An isoleucine on an exposed strand was the most distinctive residue of this site on endonuclease YncB, a thermonuclease-family protein from the Rhizobium/Agrobacterium group. Its backbone paired with the nanobody's CDR3, while its side chain lined a pocket beside a helix.

Target sequence: MDGQKIRIADIDTPEVGEPKCSSELALGNRATDRMLELINEGPFEIKAWPGRDADRYGRKLRVLIRDGPSLGDILVSEGLARTWSGRREPWC

Starting nanobody: EVQLVESGGGLVQAGGSLRLSCAASGSISGVEGIGWYRQAPGKQRVVVASIYRSGDPIYSNSVKGRFTISRDNAKNTVYLQMNSLKPEDTAVYYCWLMGEGFEMYWGQGTQVTVSS

Here is the predicted structure of the unmutated complex.
């Protein structure tokens, strides 16, 4: 049984649903497109996030891994996300 | 909130075709991305076909030219037409989608077995 709902938990990304400014929306859209590109580039694993298994909403907290680094780490290195610090930080 | 149910898998000889369907319980018109991945036993999952919010399909090199992804937003359904199947295509195929906030969903999967 493999039907699952997950949230990628190792990064904080700009909002696209309720952005605080146009630059947050633009960056959030770029981050989303880039994650989708990375997912499509090759095999990956979904690993449990070391912090905890689920959030308060029941979403499983996961990290997408390819050959060591996470796909989230790639977004951070490209300026499209921030490493999760324990809280959301403003983007503008 | 969104549930995905895959169907259309089965046993087929090499060179044959199958069409997979994925019924979504809610609207798929606003999702960030939607597609198919597959996983064989002991292997990593790999996305084989996807459609971004922008609408253009993207394929892995291993299936390009053989598989076609499409969607019918009115029916909240995604399809994968698989032609020229090879034994290497044997896997469980999962429909997936990504919503806002990098939430990902996938269904229970449908088995595709390609005999040589």
């Amino acid at each position: 049984m493999d039907g699952q709902k997950i949230r990628i938990a190792d990064i904080d990304t700009p909002e696209v649903g309720e952005p605080k400014c146009s630059s947050e929306l633009a960056l959030g859209n770029r981050a989303t497109d880039r994650m989708l590109e990375l997912i499509n580039e090759g095999p990956f694993e979904i690993k449990a996030w070391p912090g905890r298994d689920a959030d308060r909403y029941g979403r499983k907290l996961r990290v997408l891994i390819r050959d060591g680094p996470s796909l989230g780490d790639i977004l951070v290195s490209e300026g499209l996300a921030r490493t999760w610090s324990g809280r959301r930080e403003p983007w503008c | 909130e969104v549930q995905l149910v895959e169907s259309g898998g089965g046993l087929v000889q090499a060179g044959g075709s199958l069409r997979l369907s994925c019924a979504a319980s809610g609207s798929i018109s606003g999702v960030e991305g939607i597609g198919w991945y597959r996983q064989a036993p002991g292997k990593q999952r790999v996305v084989v076909a996807s459609i971004y919010r922008s609408g253009d399909p993207i394929y892995s090199n291993s299936v390009k030219g053989r598989f076609t992804i499409s969607r019918d937003n009115a029916k909240n359904t995604v399809y994968l037409q698989m032609n020229s199947l090879k034994p290497e295509d044997t896997a469980v195929y999962y429909c997936w989608l990504m919503g806002e906030g990098f939430e990902m969903y996938w269904g229970q999967g449908t088995q595709v077995t390609v005999s040589s």

All structures and binding effects here were computed, and none was checked by experiment. Numbering runs sequentially along each chain, without an antibody scheme.

That isoleucine was target I8. Binder F102, M104 and W106 made backbone hydrogen bonds with target I8, I6 and Q4, respectively, and the F102 ring occupied the pocket. Binder Y52, W96 and M98 gathered around target L36 on the helix, while framework R45 paired with the backbone of target F44. This design was the first parent, meaning the best design so far, against which each mutant was compared.

G101F+F102Y+Y105L left the modelled interface about as good as before. The Y102 hydroxyl reached the backbone of target A31 and T32, although the ring lost target I11 and L75. F101 lay against target E15, L105 kept the contact with target K5, and binder E100 lost target V16. Gains and losses may have cancelled, and the parent stayed.

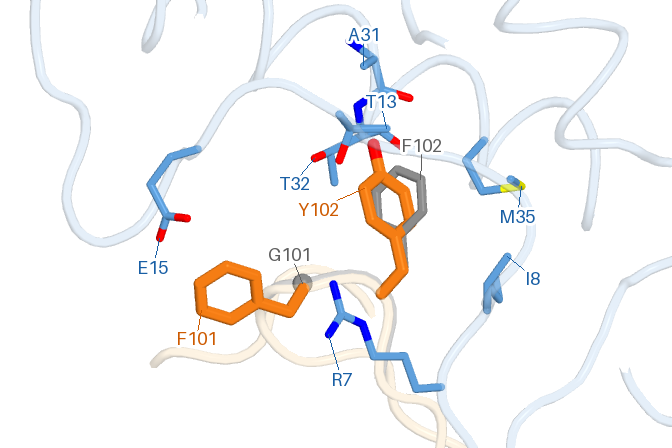
F102Y and G101F near target I8, E15, A31 and T32, with old side chains gray, new ones orange and target residues blue. Each close-up shows one of several predicted models, with close polar atoms joined by dashes; a bond that most other predictions lack is treated as absent in the text.

F102Y+M104L was predicted to improve binding and became the parent. Y102 again exchanged some hydrophobic contact for hydrogen bonds to the helix backbone. L104 preserved the pairing with target I6 and touched target I8 and L64 instead of I39. Branched leucine may have fitted the strand better than methionine, though neither substitution was tested alone.

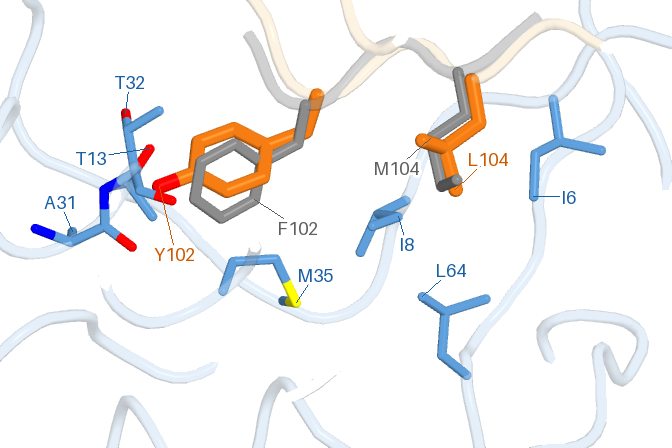
F102Y and M104L with target I6, I8, A31, T32 and L64.

With Y102F+L104K+Y105I, the modelled interface deteriorated sharply. No reliable binding arrangement emerged, so there were no new contacts to read. The likeliest problem was a charged lysine where L104 had sat among target I6, I8 and L64, although the Y102 hydroxyl was also gone.

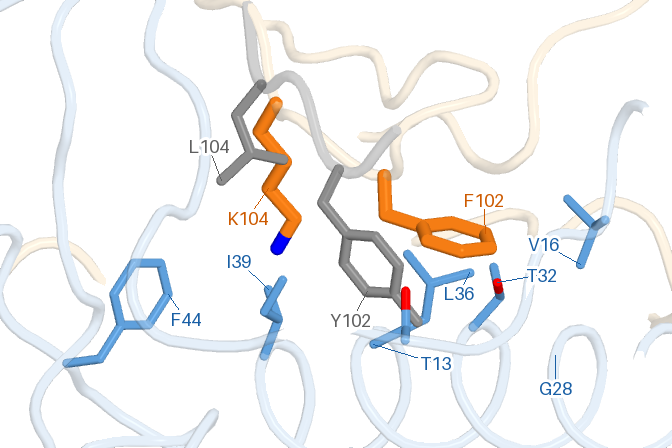
Y102F and L104K laid onto the parent's pose, near target T13, T32, L36 and I39.

Y52F+Y102Q+L104Y was expected to hurt badly, and the nanobody could not be placed with confidence. In the parent, Y52 had hydrogen-bonded to target N40 and the backbone of L36 and E37, which a phenylalanine side chain cannot do. Glutamine also removed the ring from the pocket, and tyrosine may have been too bulky at binder position 104.

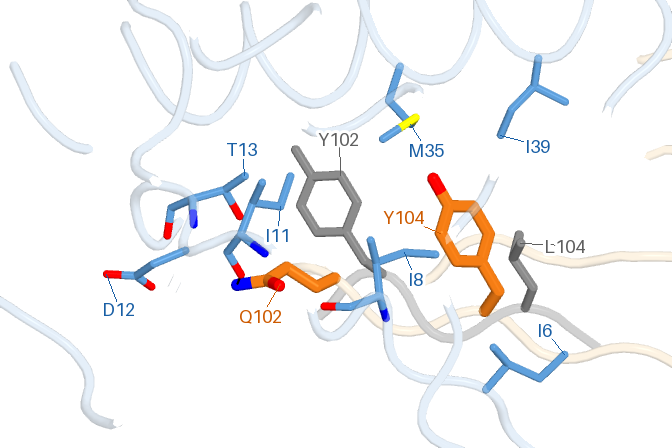
Y102Q and L104Y with target I6, I8, T13, M35 and I39.

D56R alone improved the modelled interface and was carried forward. Neither side chain at this CDR2 position held a consistent contact with the target. Elsewhere, binder W96 gained target I39 and W106 gained target G3, while Y52 lost its bonds to the helix backbone and G101 its bond to target R7. These shifts did not clearly explain the gain.

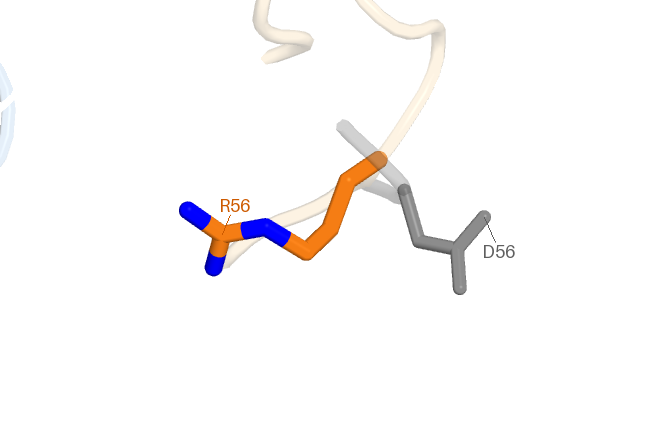
D56R, with no target residue near enough to be drawn.

E103D+Y105P was predicted to impair binding severely and gave no dependable pose. E103 had formed a salt bridge with target R59, and Y105 had rested on target K5. Proline restricts the backbone, so placing it between binder L104 and W106 plausibly disrupted their strand pairing.

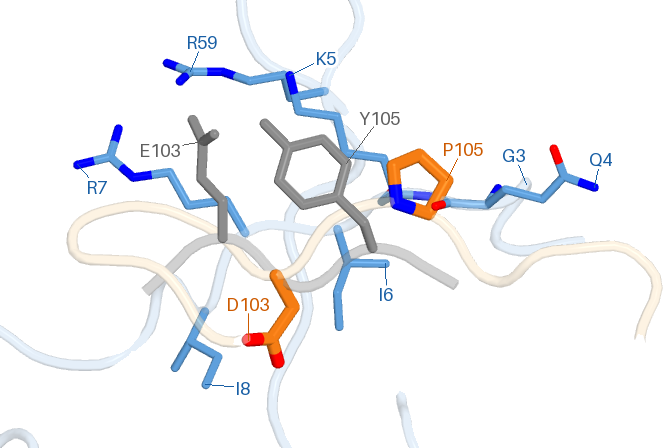
E103D and Y105P superimposed on the parent's pose, beside target Q4, K5, I6 and R59.

Y52R+P57I+Y102F was expected to hurt. R52 left target L36 for salt bridges with target D33 and E37, and binder position 57 still had no lasting contact. F102 recovered target I11 and L75 but gave up the hydrogen bonds to the helix. The new charge pairs apparently did not make up for what was lost.

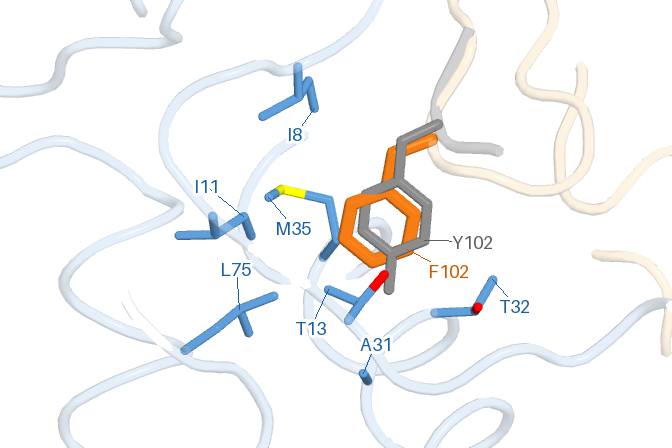
Y102F among target I8, I11, A31, T32, M35 and L75.

The modelled interface deteriorated greatly with I58G+W96I, leaving the pose uncertain. Binder I58 had touched target N40, and W96 had covered target L36 and I39. Both replacements were smaller, so they probably withdrew support from the helix, but their effects could not be separated.

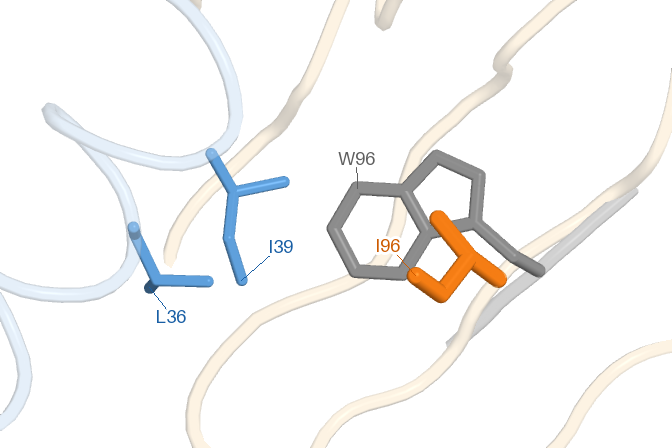
W96I beside target L36 and I39.

G33A made little difference to predicted binding and was not kept. The added CDR1 methyl turned a glancing approach to target L36 into real packing. Binder Q108 also picked up target M1, while W106 lost target G3. There seemed to be room for alanine, with little benefit from it alone.

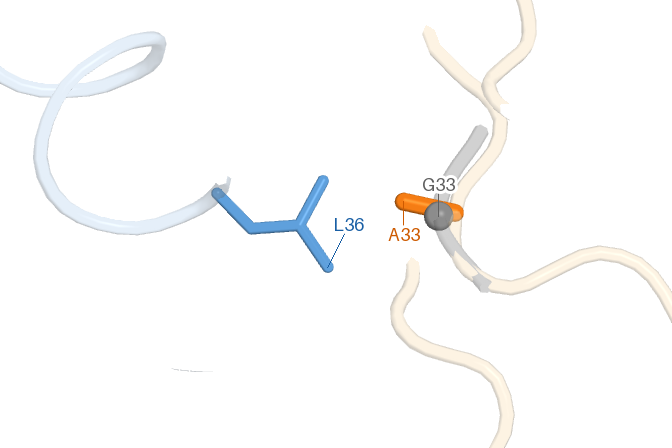
G33A next to target L36.

G33I+S50N+Y102F was predicted to impair binding greatly. I33 touched target L36 and N50 retained the hydrogen bond to target N40, but F102 lost both the helix hydrogen bonds and the backbone pairing with target I8. Packing also disappeared between binder E32, Q44 and R45 and target T32, P43 and F44, respectively. Phenylalanine had paired with I8 in other designs, so the larger residues at 33 and 50 may have nudged the nanobody out of position.

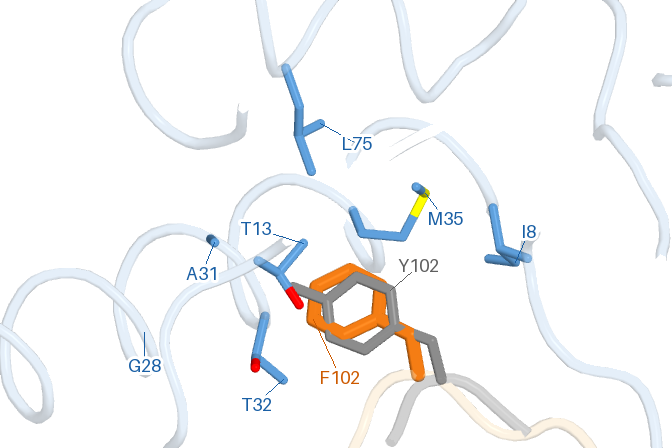
Y102F with target I8, T13, A31, T32, M35 and L75.

W96V+E100Y+E103M was expected to hurt substantially, and no trustworthy complex resulted. E100Y removed a negative charge near target E15, which might have been useful by itself. However, valine offered much less surface to target L36 and I39 than tryptophan had, and methionine could not replace the salt bridge to target R59.

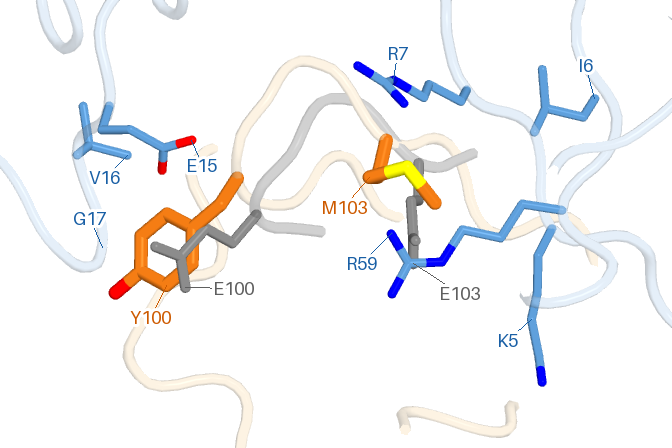
E103M and E100Y near target R7, E15, V16 and R59.

Y52M+M98F+G101E was expected to help and became the parent. Where M98 had touched only target L36, F98 spread across T32, M35, L36 and I39. E101 made a backbone hydrogen bond to target R7 and took over the target R59 salt bridge from binder E103. M52 lay against target D33 and L36, and binder R56 now paired with target E37. Broader helix coverage and an acid near the basic residues were both plausible contributors.

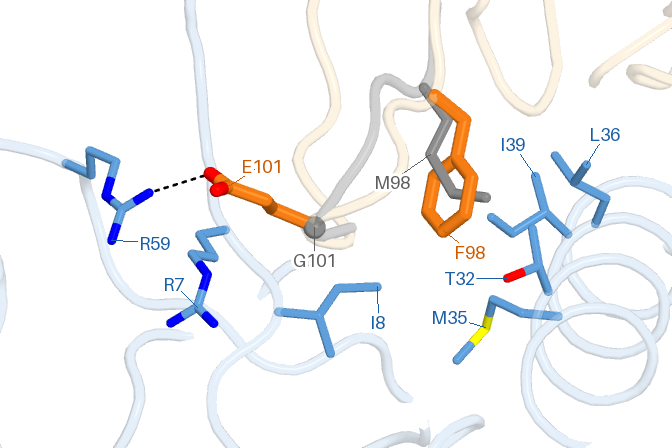
M98F and G101E with target R7, T32, M35, L36, I39 and R59.

With S50A+M52L+Y105P, the modelled interface deteriorated drastically and had no well-defined pose. Alanine lacked the hydroxyl that had bonded to target N40, and leucine changed the shape facing target D33 and L36. Both mutants containing P105 fared very poorly, consistent with a disturbed strand, although proline was never tried alone.

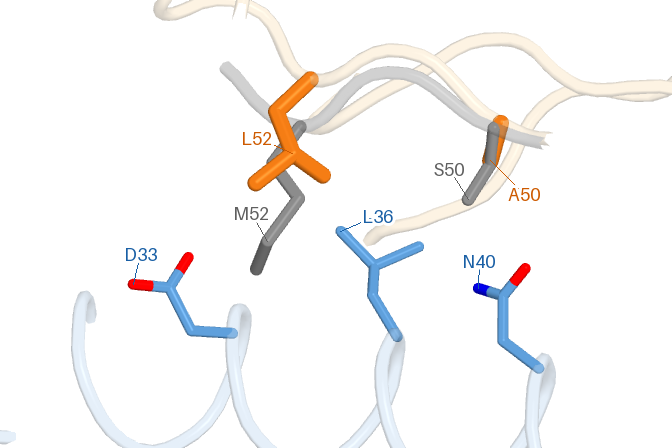
M52L and S50A placed on the parent's pose, by target D33, L36 and N40.

E32Q+G33A+I58V was predicted to improve binding, and all three substitutions were kept. Q32 stayed on target T32, A33 settled against target L36, and V58 retained target N40 while releasing E37. Binder E103 regained its salt bridge to target R59. Against that, binder M52, R56 and F98 lost target D33, E37 and T32, respectively. G33A had been neutral in an earlier parent, and this mixed exchange pointed to no single cause.

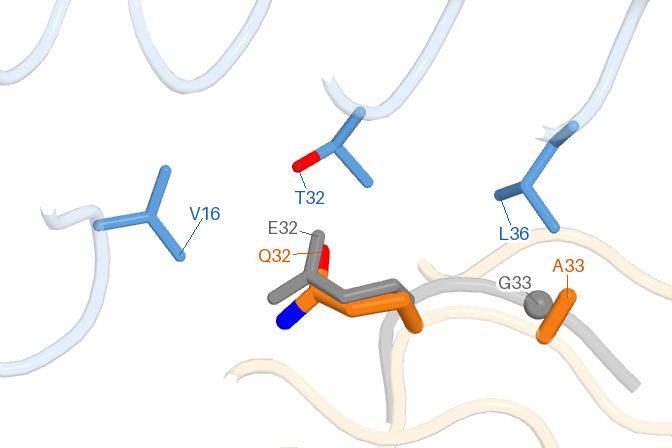
E32Q and G33A with target V16, T32 and L36.

L104N was expected to hurt greatly, and the model no longer settled on a credible pose. L104 had both paired with and leaned against target I6. Asparagine is similar in size and can make the same backbone bonds, so this single substitution suggested that the position needed a hydrophobic side chain.

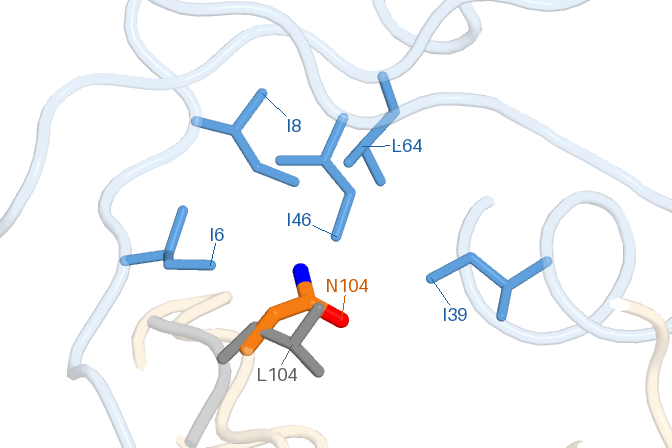
L104N among target I6, I8, I39, I46 and L64.

E100N+E103D left predicted binding essentially unchanged, so the parent stood. N100 rested against target V16, which E100 had only grazed, and binder L104 gained target I8. The shorter D103 still reached target R59, which made proline the likelier culprit in E103D+Y105P.

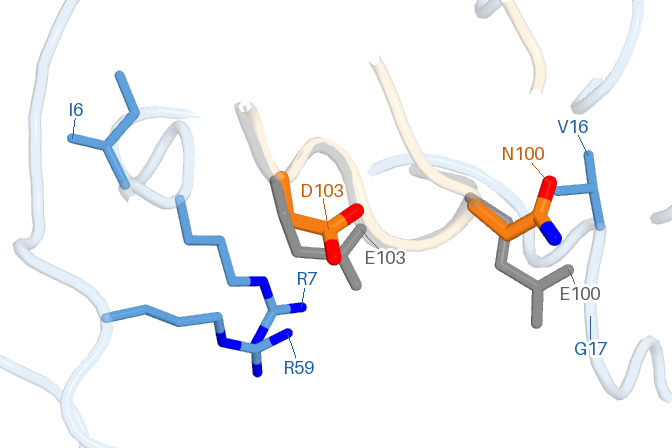
E103D and E100N near target R7, V16, G17 and R59.

The best design overall carried E32Q+G33A+Y52M+D56R+I58V+M98F+G101E+F102Y+M104L. It was predicted to bind far better than the starting nanobody, with a confidently modelled interface.

Final sequence: EVQLVESGGGLVQAGGSLRLSCAASGSISGVQAIGWYRQAPGKQRVVVASIMRSGRPVYSNSVKGRFTISRDNAKNTVYLQMNSLKPEDTAVYYCWLFGEEYELYWGQGTQVTVSS

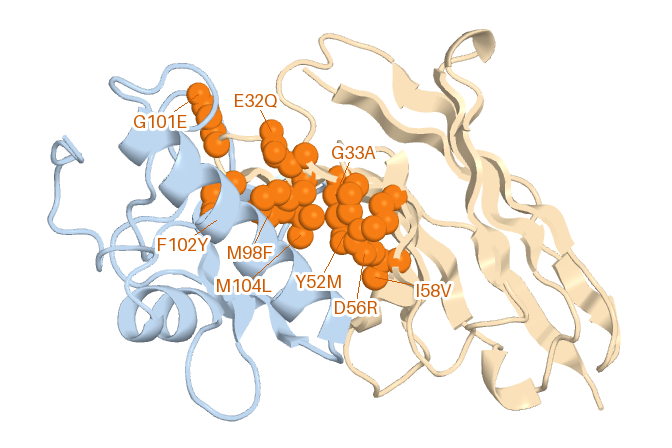
The whole final complex, with the target pale blue, the binder pale orange and side chains that differ from the start as orange spheres.

For this target, the predictions favored a CDR3 whose positions 102, 104 and 106 paired with the backbone of target I8, I6 and Q4. Tyrosine at 102 filled the pocket and hydrogen-bonded to the helix, and it appeared in every improved design, though its effect was never isolated. Leucine suited 104, and W106 was never varied.

Around target L36 and I39, the preferred binder offered aromatic W96 and F98, with a small A33 and flexible M52 on L36. It also kept S50 bonded to target N40, acids at 101 and 103 facing target R59, and framework contacts along target P43 to I46. The clearest thing to avoid was a polar side chain at binder 104. Proline at 105, smaller residues at 96, and added bulk at 33 and 50 were also disfavored, although that evidence came only from combined substitutions.